Substitutions in a nanobody against LSL_0473

The target is the UPF0342 protein LSL_0473 from Ligilactobacillus salivarius.

Target sequence: MINVYDTANQLEKDLRESQEYKDLQAVVAKVKADDATFAVYKKLREAQKTLQEQQMQGTLDEKVMKSLQEISQEASQYPLMMELMEKERAISVLIDDLNKIIFKPLSEVYDIEG

Starting nanobody, numbered sequentially along the chain: QLQLVESGGGLVQAGGSLRLSCTASGSYLLMGWFRQGPGKEREFVASIDGGSGSTYYADSVKGRFTISRDNAKNTLYLQMNSLKSEDTAVYYCAALERPSMTLYEFHWGKGTRVTVSS

Co-folded model of the target and the binder:
């Protein structure tokens, strides 16, 4: 029982030492240090917040979603944003693998996939 | 390219019920339904957050429509109850894909027609 939380804490420590995590940290620092790239990154985040607010209010509109897509397409023109996406994908694969391991016992209880 | 395919539209009497389905494979940050009546702008109906499962509704459908997702079948549903003539529209499935933590792609289906007769 108590061993589950000790194991989770060790997993956190190991994740912080992973190459995927270190690579992500490095590229985020590069993005923050490049004024042009950081400006696009902030614009993307602002549009995401607007979308989230509209969703929660039940007033989501097509224009905000198109704007978010257009800003994302603009961001893809910046090499540091593309590097960020690459490192994000790498750590997402690691996280997905860990989730599969953690959820396997629960999946077996319900026998959804056998 | 992602393809969203809606089904379940048709003719229904006012007060009746209808369930729309949208098939899409993949992992989405947000999925939802929009609708467009004749000569009108497309408007939001309902959405479901891919992570939390939280649901959101336009005021005009709240209490009457229920959005849900079956991840095993990669299918989004819209259960429409107590239908009114003003619900007549082409209903579009929509999905916001997040290919990375910082980039977004938005996709539309081709639509399915719902007609509510009085």
């Amino acid at each position: 029982m108590i061993n589950v939380y000790d194991t989770a804490n060790q997993l956190e420590k190991d994740l912080r030492e992973s190459q995927e995590y270190k690579d992500l940290q490095a590229v985020v620092a590069k993005v923050k240090a490049d004024d042009a790239t950081f400006a696009v990154y902030k614009k993307l985040r602002e549009a995401q917040k607007t979308l989230q607010e509209q969703q929660m209010q039940g007033t989501l509109d097509e224009k905000v979603m198109k704007s978010l897509q257009e800003i994302s397409q603009e961001a893809s023109q910046y090499p540091l944003m593309m590097e960020l996406m690459e490192k994000e994908r790498a750590i997402s694969v690691l996280i997905d693998d860990l989730n599969k391991i953690i959820f396997k016992p629960l999946s077996e209880v319900y026998d959804i996939e056998g | 390219q992602l393809q969203l395919v809606e089904s379940g539209g048709g003719l229904v009497q006012a007060g009746g019920s209808l369930r729309l389905s949208c098939t899409a494979s993949g992992s989405y940050l947000l999925m939802g339904w929009f609708r467009q009546g004749p000569g009108k702008e497309r408007e939001f109906v309902a959405s479901i957050d891919g992570g939390s499962g939280s649901t959101y509704y336009a005021d005009s459908v709240k209490g009457r429509f229920t959005i849900s997702r079956d991840n095993a079948k990669n299918t989004l549903y819209l259960q429409m109850n107590s239908l009114k003539s003003e619900d007549t529209a082409v209903y579009y499935c929509a999905a916001l894909e997040r290919p990375s933590m910082t980039l977004y792609e938005f996709h539309w289906g081709k639509g399915t027609r719902v007609t509510v007769s009085s």

All structures and binding changes described here are computed predictions, not measurements.

Mutant 1. The L96D/Y104D form of the binder is predicted to grip the target less tightly than the starting design, which remains the incumbent, the best design so far. Binder Tyr104 normally lies against target Leu44, Gln48 and Leu68 and hydrogen-bonds to Gln48 and, through its own backbone, to Ser72. Binder Leu96 grazes target Leu51 and Leu68. The mutant cannot be placed reliably, plausibly because two carboxylates are costly to bury among leucines.

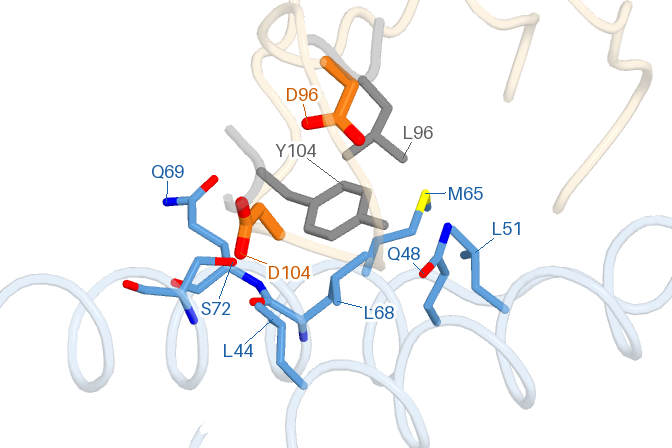
L96D/Y104D overlaid on the earlier pose near target Leu44, Gln48, Leu51 and Leu68, with old side chains gray, new ones orange and target residues blue. These views use one predicted model apiece and draw its polar contacts as dashes; some don't hold up in repeat predictions, and the text doesn't count them.

Mutant 2. Applied to this binder, M101P/T102S is predicted to benefit binding, and it becomes the incumbent. Binder Pro101 rests against target Glu88 as methionine did, but without the backbone hydrogen bond. Binder Ser102 keeps a side-chain hydrogen bond to Glu88, loses the backbone one, and trades threonine's contacts with target Leu44 and Leu84 for Met85, from which binder Ser100 withdraws. The contacts do not explain the gain, though proline may help by stiffening the loop.

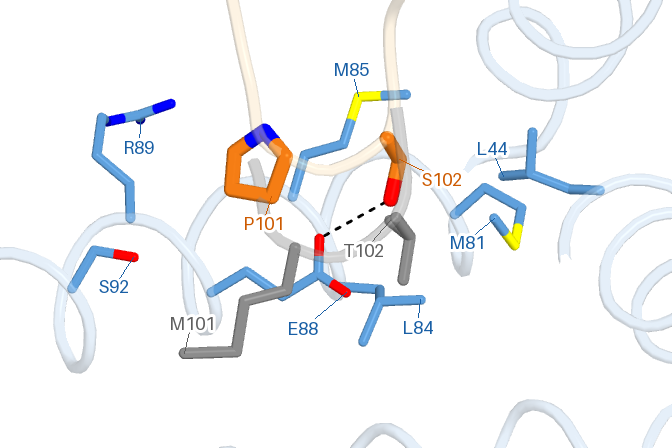
M101P/T102S beside target Leu44, Leu84, Met85 and Glu88.

Mutant 3. For S100G/S102D/E105T, the computed result is a loss of binding relative to the incumbent. Binder Ser100 and Glu105 only brush the target beforehand, whereas Ser102 touches target Met85 and hydrogen-bonds to Glu88. No dependable bound arrangement emerges afterward. Aspartate might repel that glutamate, and glycine might loosen the loop, but the effects cannot be separated.

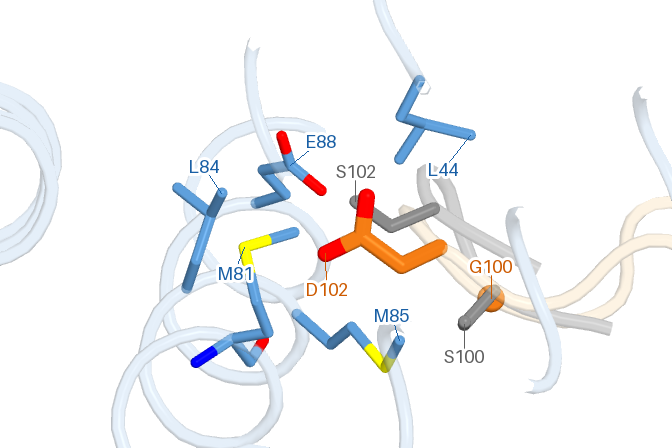
S100G and S102D overlaid on the earlier pose near target Leu84, Met85 and Glu88.

Mutant 4. With S47N/P101M/Y104I on the binder, predicted affinity falls far below the incumbent's. Binder Ser47 had been skimming target Gln55, Pro101 leaning on target Glu88, and Tyr104 engaging target Gln48, Leu68 and Ser72. The mutant's placement is too uncertain to read new contacts. Isoleucine lacks tyrosine's ring and hydroxyl, a likely cost, although the other substitutions may contribute.

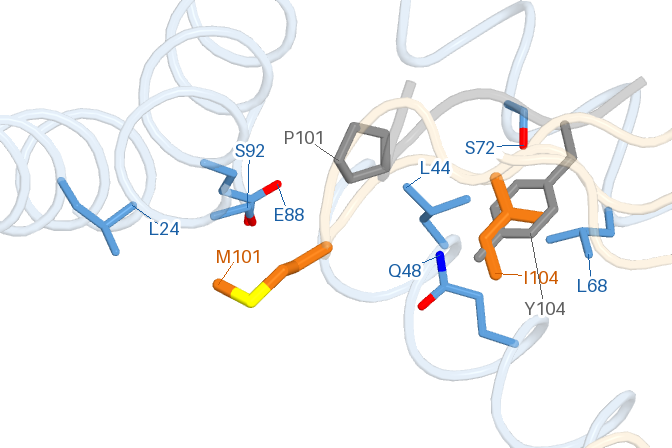
P101M and Y104I with target Leu44, Gln48, Leu68, Ser72 and Glu88.

Mutant 5. The P101K/L103Y form is predicted to grip the target far more tightly, and both substitutions are carried forward. Binder Leu103 lay against target Ser72 and Gln73. Tyrosine instead settles among target Leu44, Met81, Met85 and Glu88, hydrogen-bonding to Glu88 and to the backbones of both methionines. A ring tipped with a hydroxyl seems well suited to this mix of greasy side chains and polar partners. Binder Lys101 makes only glancing contacts in place of proline's packing on Glu88. Elsewhere, the backbone of binder Pro99 bonds to target Arg89, and binder Tyr104 and Trp108 regain target Leu44 and Met65, respectively.

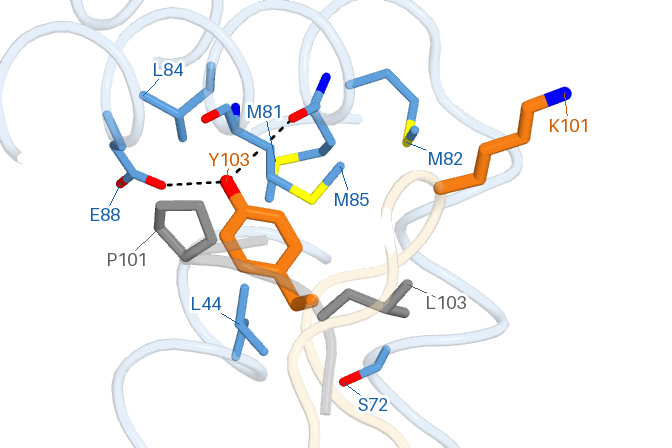
P101K/L103Y among target Leu44, Ser72, Met81, Met85 and Glu88.

Mutant 6. L30I/S100T/E105D is predicted to be beneficial for binding, and this mutant takes over as incumbent. Binder Ile30 keeps leucine's contact with target Gln55 and adds Leu51. Binder Asp105 hydrogen-bonds to target Gln69, which the longer glutamate hardly met, while binder Thr100 loses serine's backbone bond to target Arg89. Target Met65 exchanges binder Phe34 and Trp108 for Leu96, and binder Phe106 closes onto target Gln69. A better fit at positions 30 and 105 may account for the gain, but neither is tested alone.

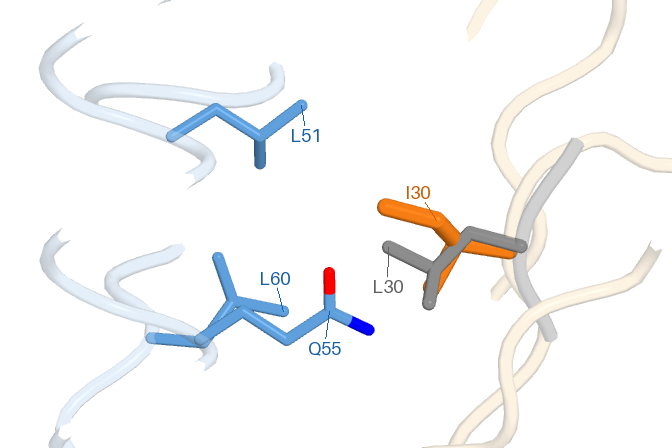
L30I beside target Leu51, Gln55 and Leu60.

Mutant 7. Modelled binding for R98E/K101P comes out about level with the incumbent, which stays. Binder Arg98 presses against target Arg89 despite their shared positive charge. Glutamate removes that repulsion but forms no salt bridge, merely grazing target Gln48. Binder Pro101 gains backbone hydrogen bonds to target Arg45 and Gln48 and contact with Glu88, while binder Pro99 and Ser102 lose their backbone bonds to Arg89. The gains and losses appear to cancel.

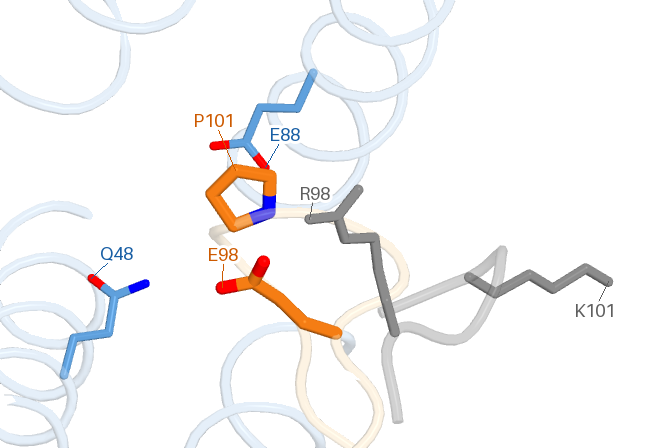
R98E/K101P near target Gln48 and Glu88, with the old binder overlaid on the new pose.

Mutant 8. With R98E/K101P/Y103N, expected affinity drops sharply relative to the incumbent. Binder Asn103 leaves the tyrosine's site and only skims target Ser72 and Gln73. Binder Glu98 has no lasting partner, Pro101 makes faint contacts, and backbone bonds to target Arg89 are again lost. This mutant differs from the roughly neutral previous one only by Y103N, which isolates the damage in this background. Asparagine is presumably too short and polar to replace the ring.

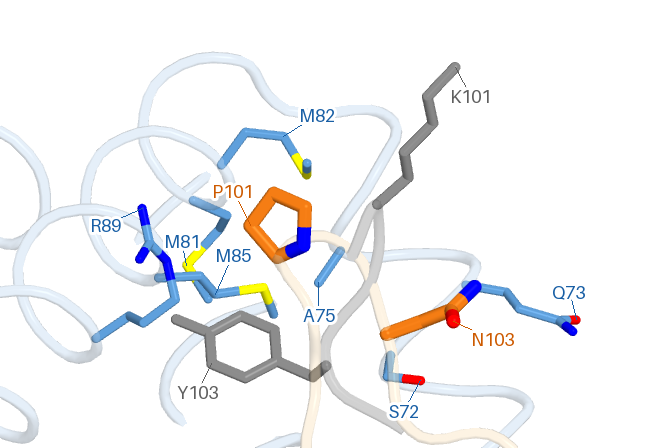
K101P and Y103N with target Ser72, Gln73, Met81, Met82 and Met85.

Mutant 9. The I30D/Y104I form is modelled as holding the target much less tightly. Binder Asp30 abandons isoleucine's contacts with target Leu51 and Gln55. Binder Ile104 still meets target Gln48 and Leu68, but loses Leu44 and the hydrogen bonds to Gln48 and Ser72, and the binder shifts on the target. Either substitution could be costly: one puts charge where a nonpolar group fitted, and the other shortens a side chain with several partners.

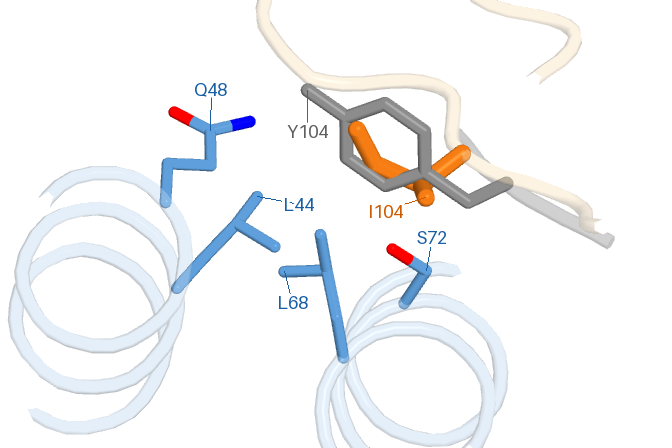
Y104I beside target Leu44, Gln48, Leu68 and Ser72.

Mutant 10. Applied to the incumbent, R98A/T100K is predicted to be about neutral for binding and is not kept. Binder Ala98 retains just a light touch on target Arg89, giving up arginine's packing along with its charge conflict, which may be an even trade. Binder Lys100, like threonine, only brushes target Met85 and Arg89. A new backbone bond from binder Tyr103 to that arginine brings no evident advantage.

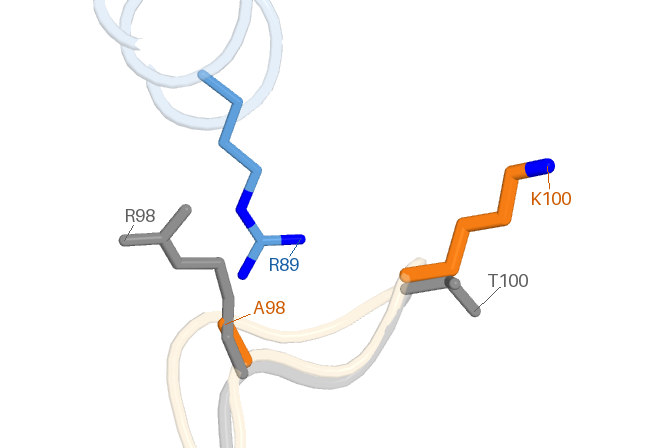
R98A/T100K next to target Arg89.

Mutant 11. For R98T/P99E, the prediction is a loss of binding relative to the incumbent. Binder Glu99 replaces proline's backbone bond to target Arg89 with packing and a salt bridge, while Thr98 disengages. Binder Thr100 picks up target Glu88, but binder Ser102 loses its bond to Arg89, and Tyr103 loses target Leu44 and Met81. Removing proline may reshape the loop, so that an attractive charge pair comes at the expense of the tyrosine's seating.

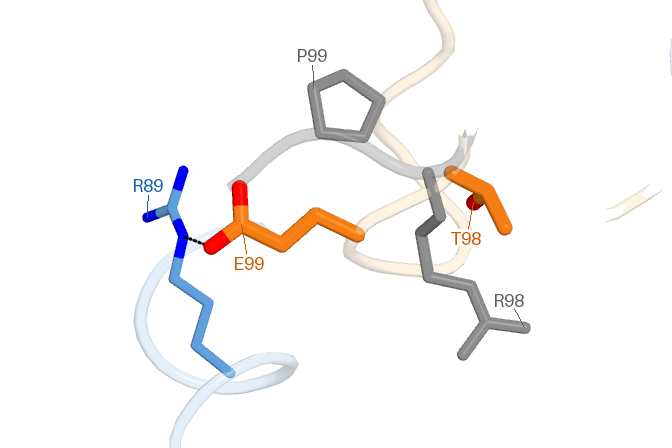
R98T/P99E next to target Arg89, with the old binder overlaid on the new pose.

Mutant 12. With L96A/Y103V on the binder, computed affinity is greatly decreased. Binder Ala96 no longer reaches target Met65. Binder Val103 sits loosely by target Ser72, Gln73 and Ser76, away from the tyrosine's partners. The binder changes position, and its Ile30 parts from target Leu51. Both replacements are nonpolar but smaller, suggesting that hydrophobic character without reach is not enough.

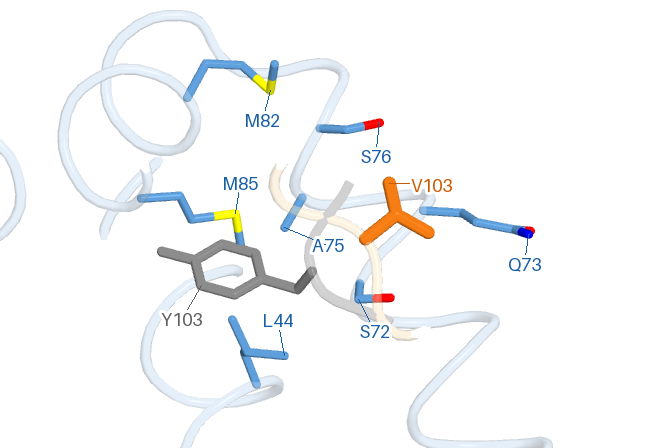
Y103V with target Leu44, Ser72, Gln73, Ser76 and Met85.

Mutant 13. The S47N/Y56N form is expected to grip the target far less tightly. In the incumbent, binder Ser47 hydrogen-bonds to target Gln55, and binder Tyr56 covers target Gln55 and Met56. The mutant yields no trustworthy bound structure. Asparagine may crowd the serine's space while offering too little surface to replace the tyrosine. Whichever matters more, residues outside the long binding loop appear to count too.

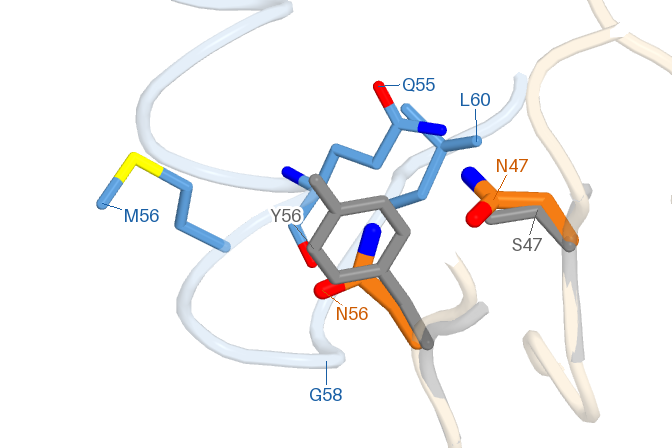
S47N/Y56N overlaid on the earlier pose near target Gln55, Met56, Gly58 and Leu60.

Mutant 14. Y103N/F106L is predicted to be strongly detrimental to binding. Binder Asn103 again forfeits tyrosine's packing and hydrogen bonds, leaving slight contact with target Ser72 and Ser76. Binder Leu106 keeps target Met65 and adds Lys66, but loses phenylalanine's packing and backbone bond with target Gln69. Given mutant 8, Y103N could explain the drop by itself, so the effect of F106L remains unclear.

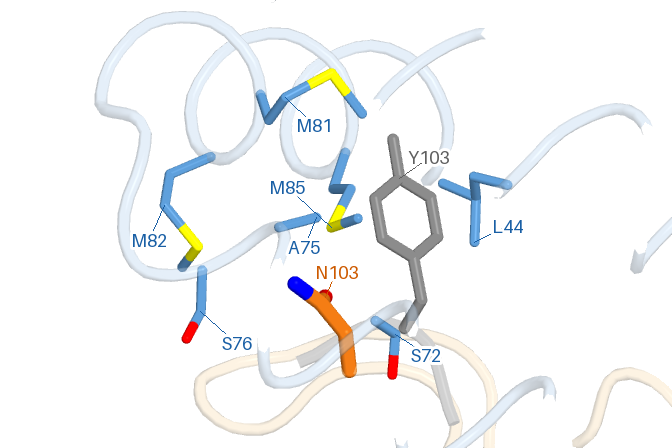
Y103N with target Leu44, Ser72, Ser76, Met81 and Met85.

Mutant 15. Computed binding for Y103W/Y104L/D105K shows a large loss against the incumbent. Binder Trp103 still contacts target Met81 and Met85 and adds Ala75, Ser76 and Met82, but misses Leu44 and Glu88 and makes none of tyrosine's hydrogen bonds. Binder Leu104 loses target Leu44 and the bond to Gln48, and binder Lys105 lets go of target Gln69. The binder moves, breaking the salt bridge between its Arg42 and target Glu62. The new packing apparently cannot repay these combined losses.

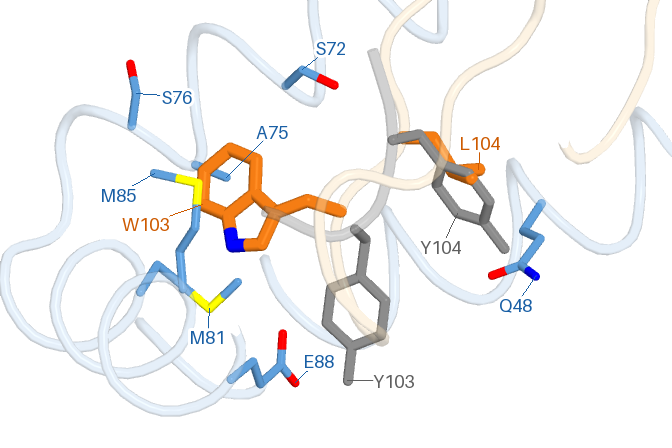
Y103W and Y104L near target Gln48, Ser76, Met81, Met85 and Glu88, with the old binder overlaid on the new pose.

Mutant 16. With R98Q/Y103N, predicted affinity is much lower than the incumbent's. Binder Gln98 leaves target Arg89 and finds no stable partner. Binder Asn103 rests on target Gln73, outside the tyrosine's site, and neighboring Tyr104 loses its packing against target Gln48. Since Arg98 is replaced without clear cost in mutants 7 and 10, the missing tyrosine is the likelier cause.

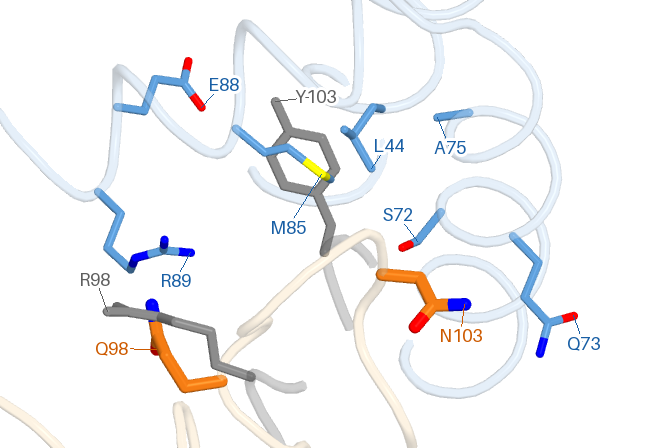
R98Q/Y103N with target Gln73, Met85, Glu88 and Arg89.

Mutant 17. The D49N/S102D form is predicted to hold the target far more weakly. Binder Asn49 gains a hydrogen bond to target Gln55, which aspartate only grazed, and binder Asp102 keeps serine's backbone bond to target Arg89. These contacts do not explain the loss. S102D also appears in the weaker mutant 3, hinting that negative charge is unwelcome there, but it is never tested alone.

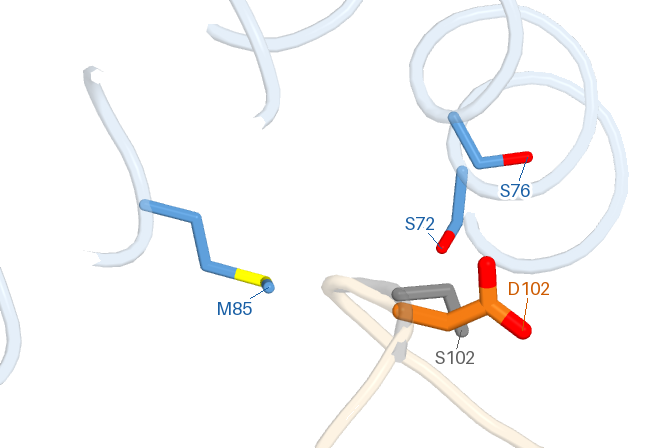
S102D near target Ser72, Ser76 and Met85.

The best design overall is mutant 6, which differs from the start by L30I/S100T/M101K/T102S/L103Y/E105D. It is predicted to bind far better than the starting nanobody, and its interface is modelled with confidence.

Final sequence: QLQLVESGGGLVQAGGSLRLSCTASGSYLIMGWFRQGPGKEREFVASIDGGSGSTYYADSVKGRFTISRDNAKNTLYLQMNSLKSEDTAVYYCAALERPTKSYYDFHWGKGTRVTVSS

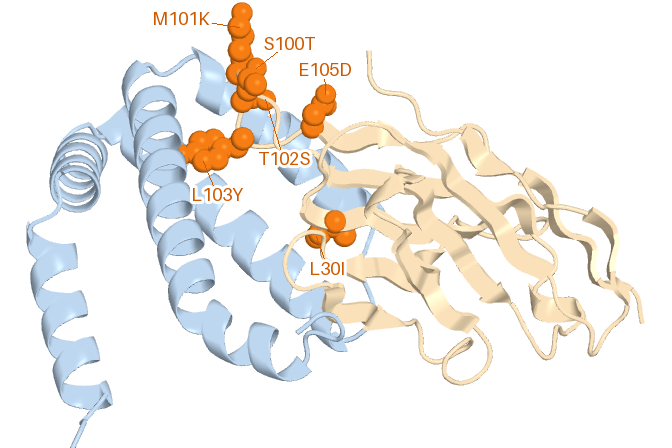
The final complex, with the target pale blue, the binder pale orange and the side chains that differ from the start as orange spheres.

Against this target, the predictions favor two adjacent tyrosines in the binder's long loop. The evidence is strongest for Tyr103, which combines aromatic packing among target Leu44, Met81 and Met85 with hydrogen bonds to Glu88 and the Met85 backbone. Binder Tyr104 plays a similar double role at target Leu44, Gln48 and Leu68. Every mutant that replaces either tyrosine fares worse, although those at position 104 always carry other substitutions.

Around this pair, the favored binder has nonpolar Ile30 against target Leu51, and Leu96 and Phe106 against target Met65. It offers small, polar Ser47 and aromatic Tyr56 to target Gln55, short, acidic Asp105 to target Gln69, and basic Arg42 to target Glu62. These preferences rest on contacts and grouped substitutions, so they are less certain.

Binder positions 98, 100 and 101 tolerate some variety. The predictions lean against acidic residues at binder positions 30, 96, 99, 102 and 104, against shrinking the aromatic side chains, and against accepting a new salt bridge or extra packing if it unseats the tyrosines.